A nanobody against phosphoribosylaminoimidazole-succinocarboxamide synthetase

The target was phosphoribosylaminoimidazole-succinocarboxamide synthetase from Erysipelotrichaceae.

Target sequence: MEEKAAHLLYFLIKDHPFVDGCKRIGMTIFLEFLNKNHHLFVNGKQIISNNTLVAITLMIAQSMPEEKETMVNLVMHFLST

Starting nanobody, numbered sequentially: QWQLVESGGGLVQAGGSLRLSCTASGFTVSDNIMGWYRQTAGNEREWVAFIDSTGYTPYADSVKGRFTISRDNAKNTVYLQMNSLKPEDTAVYYCATYSDDYDDPYAYWGQGTPVTVSS

Structure prediction before any mutation:
Amino acid sequence: MEEKAAHLLYFLIKDHPFVDGCKRIGMTIFLEFLNKNHHLFVNGKQIISNNTLVAITLMIAQSMPEEKETMVNLVMHFLST
Amino acid sequence: QWQLVESGGGLVQAGGSLRLSCTASGFTVSDNIMGWYRQTAGNEREWVAFIDSTGYTPYADSVKGRFTISRDNAKNTVYLQMNSLKPEDTAVYYCATYSDDYDDPYAYWGQGTPVTVSS
Repeated sequence: MEEKAAHLLYFLIKDHPFVDGCKRIGMTIFLEFLNKNHHLFVNGKQIISNNTLVAITLMIAQSMPEEKETMVNLVMHFLST
Repeated sequence: QWQLVESGGGLVQAGGSLRLSCTASGFTVSDNIMGWYRQTAGNEREWVAFIDSTGYTPYADSVKGRFTISRDNAKNTVYLQMNSLKPEDTAVYYCATYSDDYDDPYAYWGQGTPVTVSS
């Protein structure tokens, strides 16, 4: 679950060629994926804060392609509470 | 108003060390995610290191084992200790923090501090 979500975010931010503003769209799709899989909230709190999501999204956008596993593992870290 | 000021850049020989500093005002570094990035001429800014409020510190593969991010909460300052420097590390280094605005995601940047590593 966490691994699939992390790969989804990476793909949406790094690998898609769709439109300008793709970071916001990628974050929206990522959060909706978590919500539909009942993983967005744990004990009434969002599993990943908005600040953290913005930080990792911008970091992914500015990472080197060979750092994909590092980025995926970083996202999984924040999803593993 | 949030501000970030980098310092500590300079000229150093390959194999040498530098410590960069990033002093924040308007917010507390220990409560926020802080990052270091670097940019070479003609290229996009590249992520280098990250520190979060829990002390989790991931690094880019190219600097892992050589660079260490840390913070001093009393000085509201984040550091990047750069050891075993290589000519490829030559760049302008930027400190960053991040918005919590999901609808308008962005980073706050400092002005950057230049680092030159000579062979």

The structures and binding effects described here, however plausible, were computed rather than measured.

The first variant, Y56F+P105A+Y106L, improved predicted binding and became the incumbent, the design on which further replacements were made. In CDR2, F56 kept the tyrosine's contacts with target H77 and F78 and added L74. In CDR3, A105 gave up the proline's packing against target M27 and V54, while L106 settled against target K23 and V54, where the tyrosine had only grazed the surface. Better nonpolar fit may explain the gain, but no single replacement could be credited.

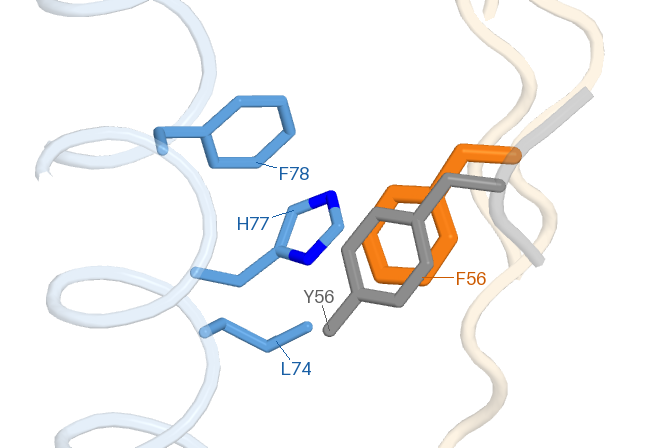
Y56F beside target L74, H77 and F78, with the old side chain gray, the new one orange and target residues blue. Each close-up shows one of several predicted models, with close polar atoms joined by dashes; the text goes by what most predictions agree on, which may be fewer bonds.

D52I+D100N+Y102I was predicted to be severely damaging, and no reliable binding mode emerged. In the incumbent, D52 of CDR2 hardly reached target F78, whereas in CDR3, D100 lay against target N51 and Y102 touched R24, M27, L31, L53 and V54 while hydrogen bonding to N50. Losing that broad aromatic contact was one possible cause.

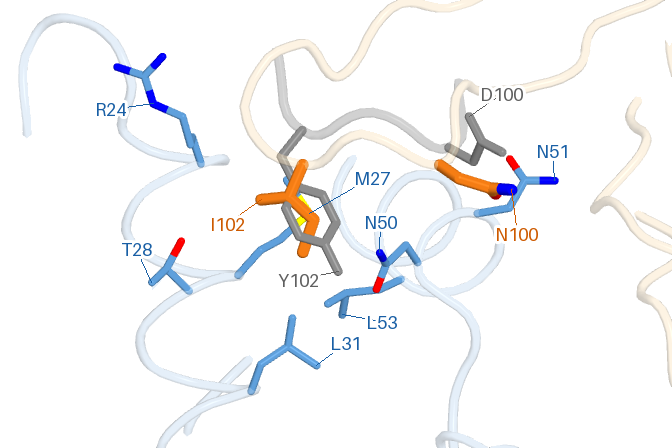
Y102I and D100N near target R24, M27, L31, N50 and N51.

L106G reduced predicted binding. Without a side chain, this CDR3 position lost target K23 and only brushed V54, and binder S99 and Y102 also shed contacts. The leucine probably supplied useful nonpolar surface and may have steadied the loop.

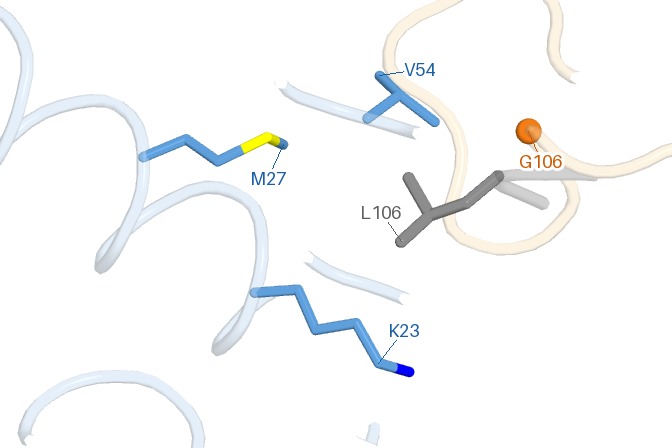
L106G beside target K23, M27 and V54.

F50R+S99N was expected to hurt greatly. Binder F50, in CDR2, had rested on target A55, M59 and F78, and the backbone of S99 had bonded to target N51. The variant could not be placed with confidence, but burying a charged arginine in that hydrophobic patch would probably be costly.

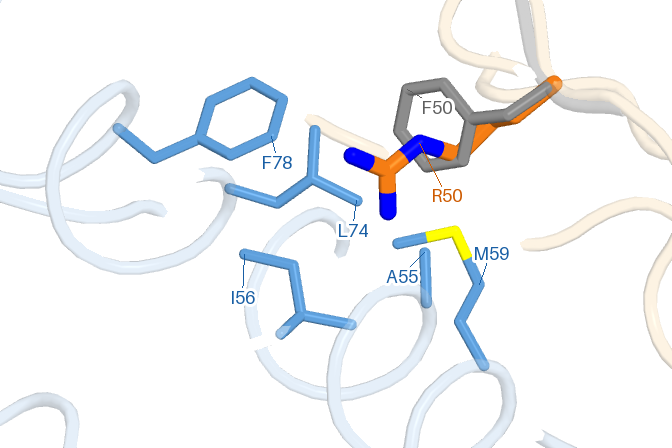
F50R laid onto the incumbent's pose, near target A55, M59 and F78.

Predicted binding was also sharply reduced by F50Y+D52T. These CDR2 replacements added a hydroxyl to the ring facing target A55, M59 and F78 and removed a charge at the edge of F78. The patch may have had little room for a longer, more polar ring, although no dependable structure was available to show it.

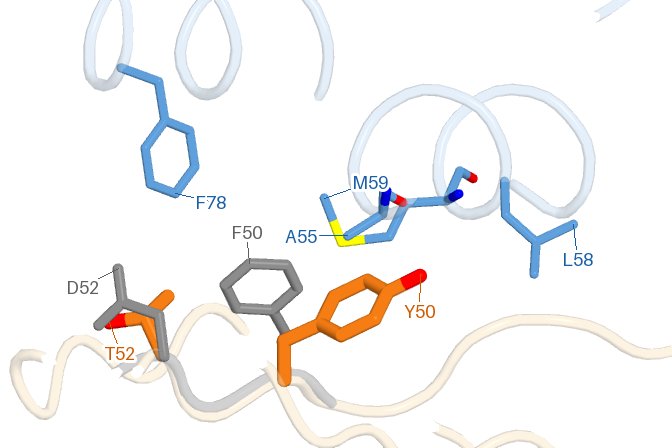
F50Y and D52T laid onto the incumbent's pose, near target A55, L58, M59 and F78.

F50V+P58A was predicted to stabilize the complex, and both CDR2 replacements were carried forward. V50 retained only target M59 among the phenylalanine's partners, and A58 touched target L74 as the proline had. Meanwhile, binder framework residue W47 gained target L74, and binder D52 closed against target F78. Smaller side chains may have let their neighbors sit more snugly on the target helix.

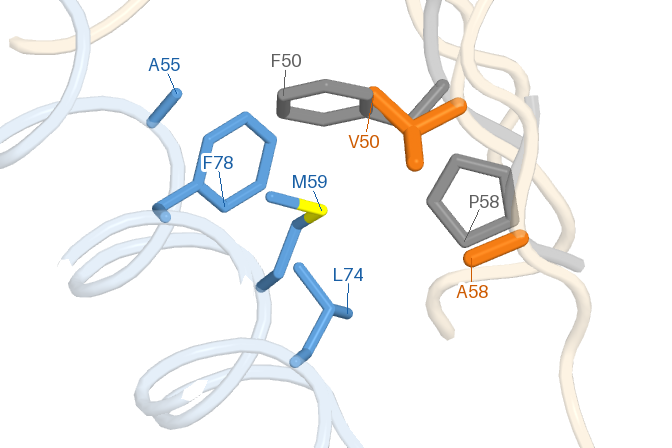
F50V and P58A beside target A55, M59, L74 and F78.

The single replacement S99K was expected to help and joined the incumbent. The lysine itself scarcely met target N51 and V54, and the backbone hydrogen bonds from binder positions 98 and 99 to N51 disappeared. However, neighboring D100 formed a salt bridge with target R24, while binder I33 and W47 gained packing against target F78 and Q62, respectively. The benefit therefore seemed indirect, perhaps a shift of CDR3 that brought opposite charges together.

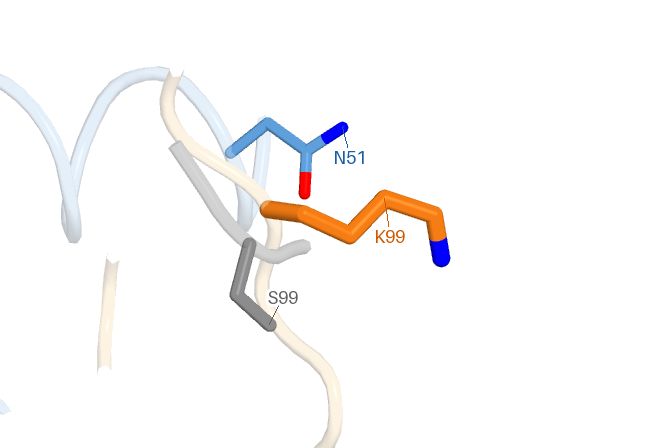
S99K beside target N51.

F56Y+Y98W was predicted to destabilize the complex severely, leaving no trustworthy arrangement of the partners. Binder F56 had lain against target L74 and H77, and Y98, in CDR3, against target A55 and L58. Tyrosine at 56 had been accommodated in the starting design, so suspicion fell more on the bulky tryptophan.

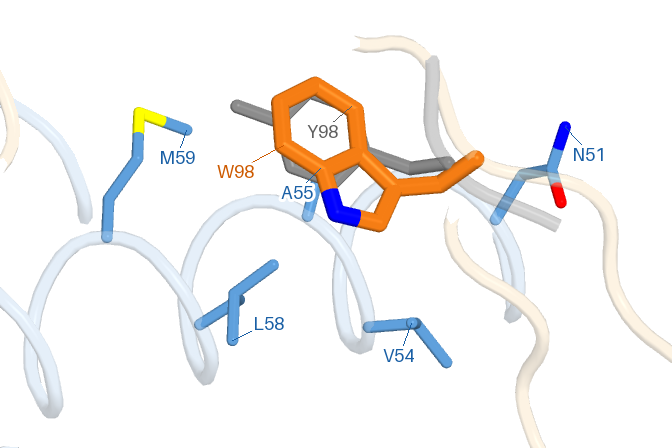
Y98W near target V54, A55, L58 and M59.

With the reversion V50F, predicted binding was reduced. The ring kept target M59 and regained F78, as binder F56 also regained F78, but binder I33 lost that residue and W47 lost its packing against target Q62 and T70. This comparison isolated a preference for valine, probably because the larger ring made its contacts at its neighbors' expense.

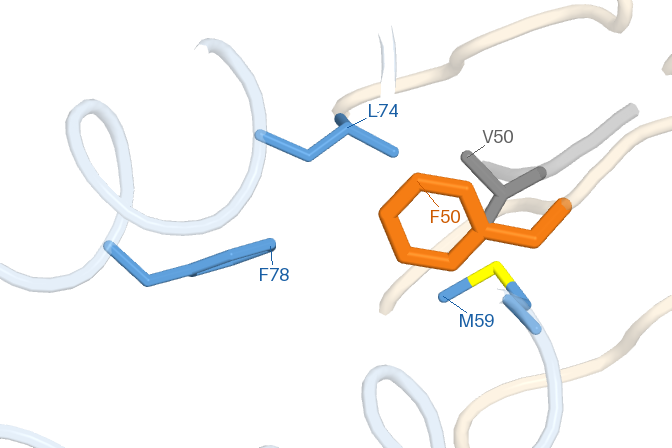
V50F beside target M59, L74 and F78.

Y98W+D103E was expected to hurt badly. In the incumbent, Y98 covered target A55 and L58, and the backbone of D103 hydrogen bonded to target R24; the variant's contacts could not be assigned reliably. A second such result with W98 suggested that an indole fitted poorly against this helix, although that replacement was never made alone.

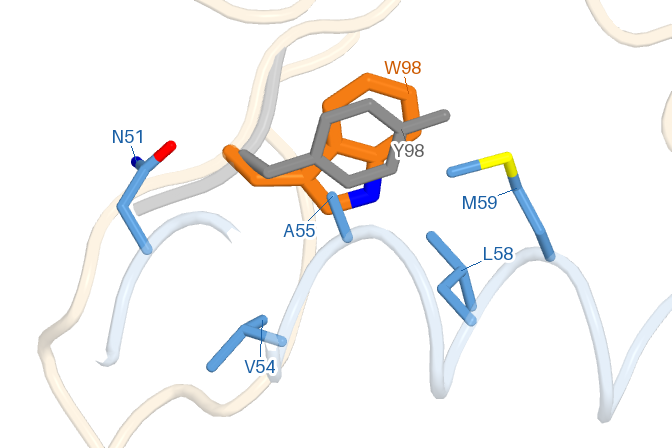
Y98W near target N51, A55 and L58.

K99Y+D100V greatly reduced predicted binding. Y99 remained as peripheral as the lysine, but V100 lost the aspartate's salt bridge to target R24, its backbone bond to N51 and its close packing against N50 and V54. Binder D103 also let go of R24. Removing the carboxylate from this polar site seemed the likelier cause.

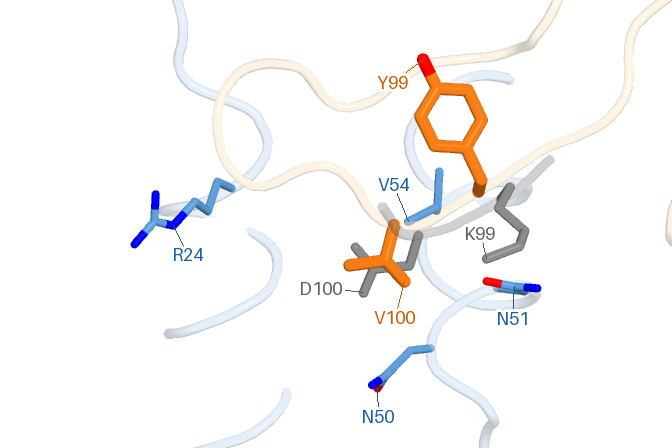
D100V and K99Y near target R24, N50, N51 and V54.

Y98F+D100E was predicted to be highly damaging. Both changes were conservative: F98 still covered target A55 and L58, and E100 preserved the contacts with target N50, N51 and V54. Yet the salt bridge to R24 vanished, as did the packing of binder W47 against target Q62. The longer glutamate may have misplaced its charge, though a role for the lost tyrosine hydroxyl could not be excluded.

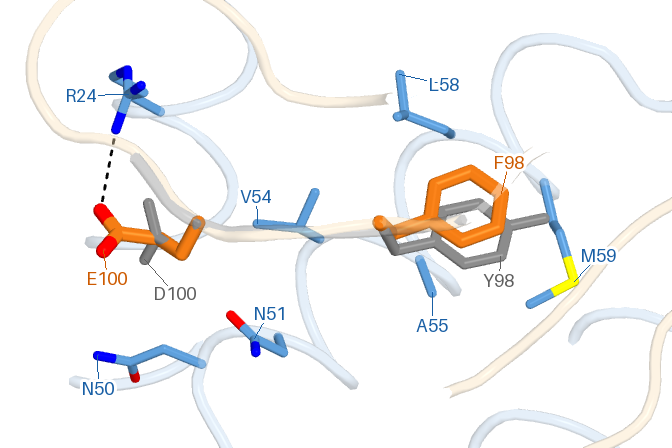
D100E and Y98F near target R24, N51, A55 and L58.

For I33P+F56Y+D100T, the prediction was a strongly destabilized complex. In CDR1, P33 kept target A55 but lost the isoleucine's reach to T52 and F78, whereas Y56 preserved the contacts of F56. T100 added a hydrogen bond to target N51 but could form no salt bridge with R24. Either the lost packing or the lost charge could have been responsible.

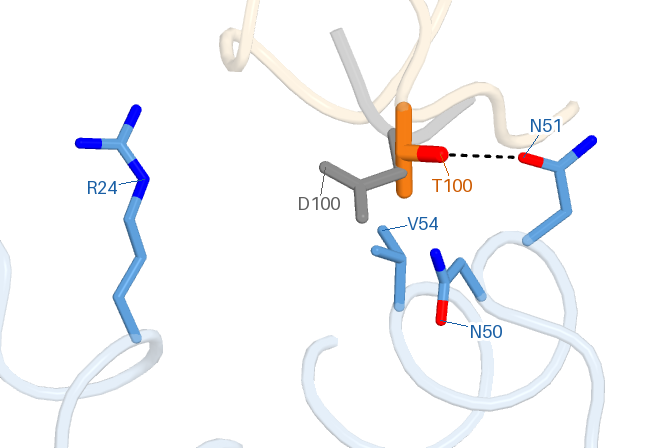
D100T beside target R24, N50, N51 and V54.

V50L+Y98T+K99T was expected to hurt substantially. Locally there were gains: L50 reached target L74, and both threonines made backbone hydrogen bonds to target N51. But binder D100, though unchanged, lost its hold on target R24, N51 and V54. The new bonds apparently favored a loop arrangement that drew the aspartate away from its partners.

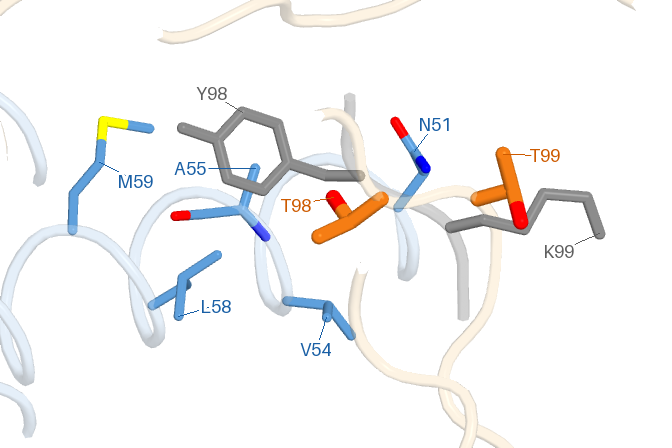
Y98T and K99T near target N51, V54, A55 and L58.

Predicted binding was much reduced in K99S+D100T+L106S. Binder S99 and Y98 recovered their backbone bonds to target N51, but T100 merely rested against N51, with no bridge to R24, and S106 lost the leucine's packing on target K23 and V54. Again, hydrogen bonds to N51 did not appear to compensate for losses elsewhere in CDR3.

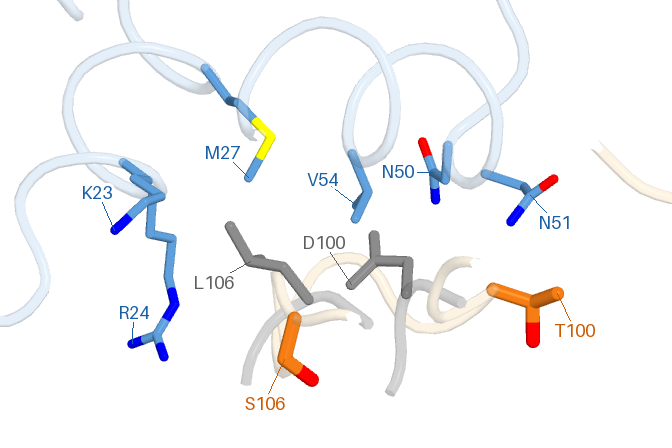
D100T and L106S near target K23, R24, N51 and V54.

On its own, L106S was predicted to be damaging, though less so than the preceding combination. The small, polar serine left target K23 and only skimmed V54; binder E46 also lost target M64, and D103 its backbone bond to target R24. As with glycine, the result pointed to a need for nonpolar bulk here.

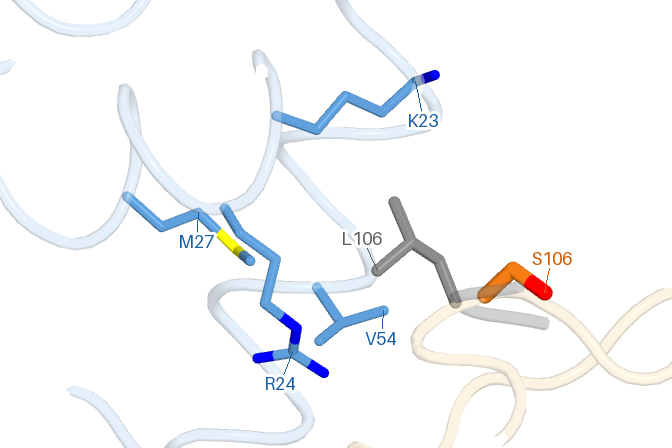
L106S beside target K23, R24, M27 and V54.

F56D+D100I+Y102H was predicted to destabilize the complex greatly, and gave no credible bound structure. It put a charge where F56 had met target L74 and H77, removed the partner of target R24, and replaced the tyrosine that bonded to target N50. Any of these could have contributed.

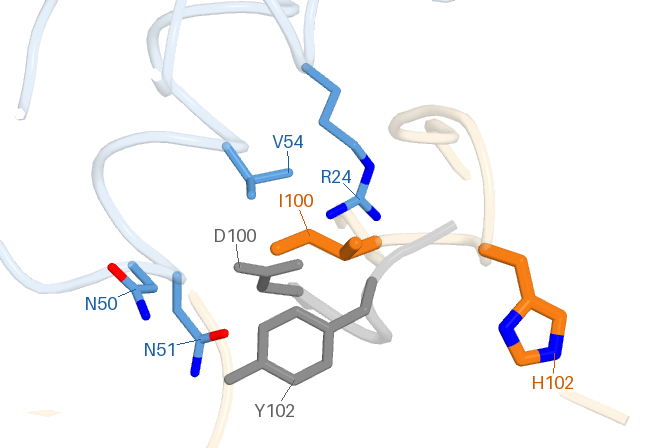
D100I and Y102H near target R24, N50, N51 and V54.

The best design overall thus carried F50V+Y56F+P58A+S99K+P105A+Y106L. Its predicted binding was greatly improved over the start, and its interface was modelled with confidence.

Final nanobody: QWQLVESGGGLVQAGGSLRLSCTASGFTVSDNIMGWYRQTAGNEREWVAVIDSTGFTAYADSVKGRFTISRDNAKNTVYLQMNSLKPEDTAVYYCATYKDDYDDALAYWGQGTPVTVSS

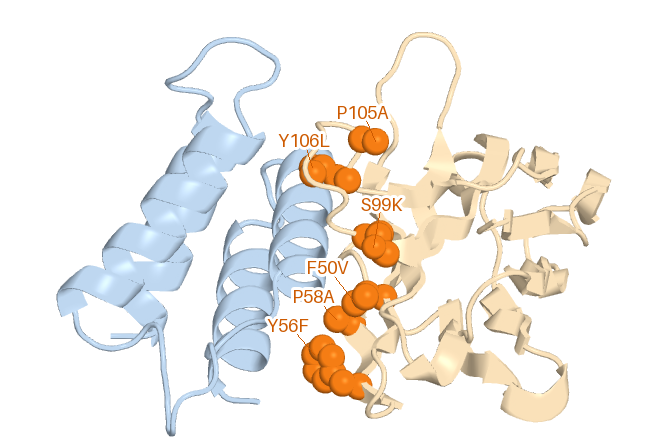
The final complex, with the target pale blue, the binder pale orange and side chains that differ from the start as orange spheres.

Taken together, the predictions favored a binder that combined well-fitted nonpolar side chains with a precisely placed negative charge. Against the target helices bearing A55, L58, M59, L74 and F78, they favored aliphatic I33, aromatic W47, F56 and Y98, and a compact valine at 50, accompanied by A58. Binder framework hydrogen bonds, from W47 to the backbone of target Q62 and from D61 to target T70, were present at both start and finish, although those positions were never varied.

In CDR3, the predictions favored aspartate at 100 paired with target R24, lysine at 99 apparently supporting that pairing, Y102 bonded to target N50, and leucine at 106 against target K23 and V54. The clearest things to avoid were phenylalanine at 50 and glycine or serine at 106, each tested alone. Every variant that replaced D100 or Y98 was predicted to bind far worse, so both appeared worth preserving, although they were only ever changed alongside other residues.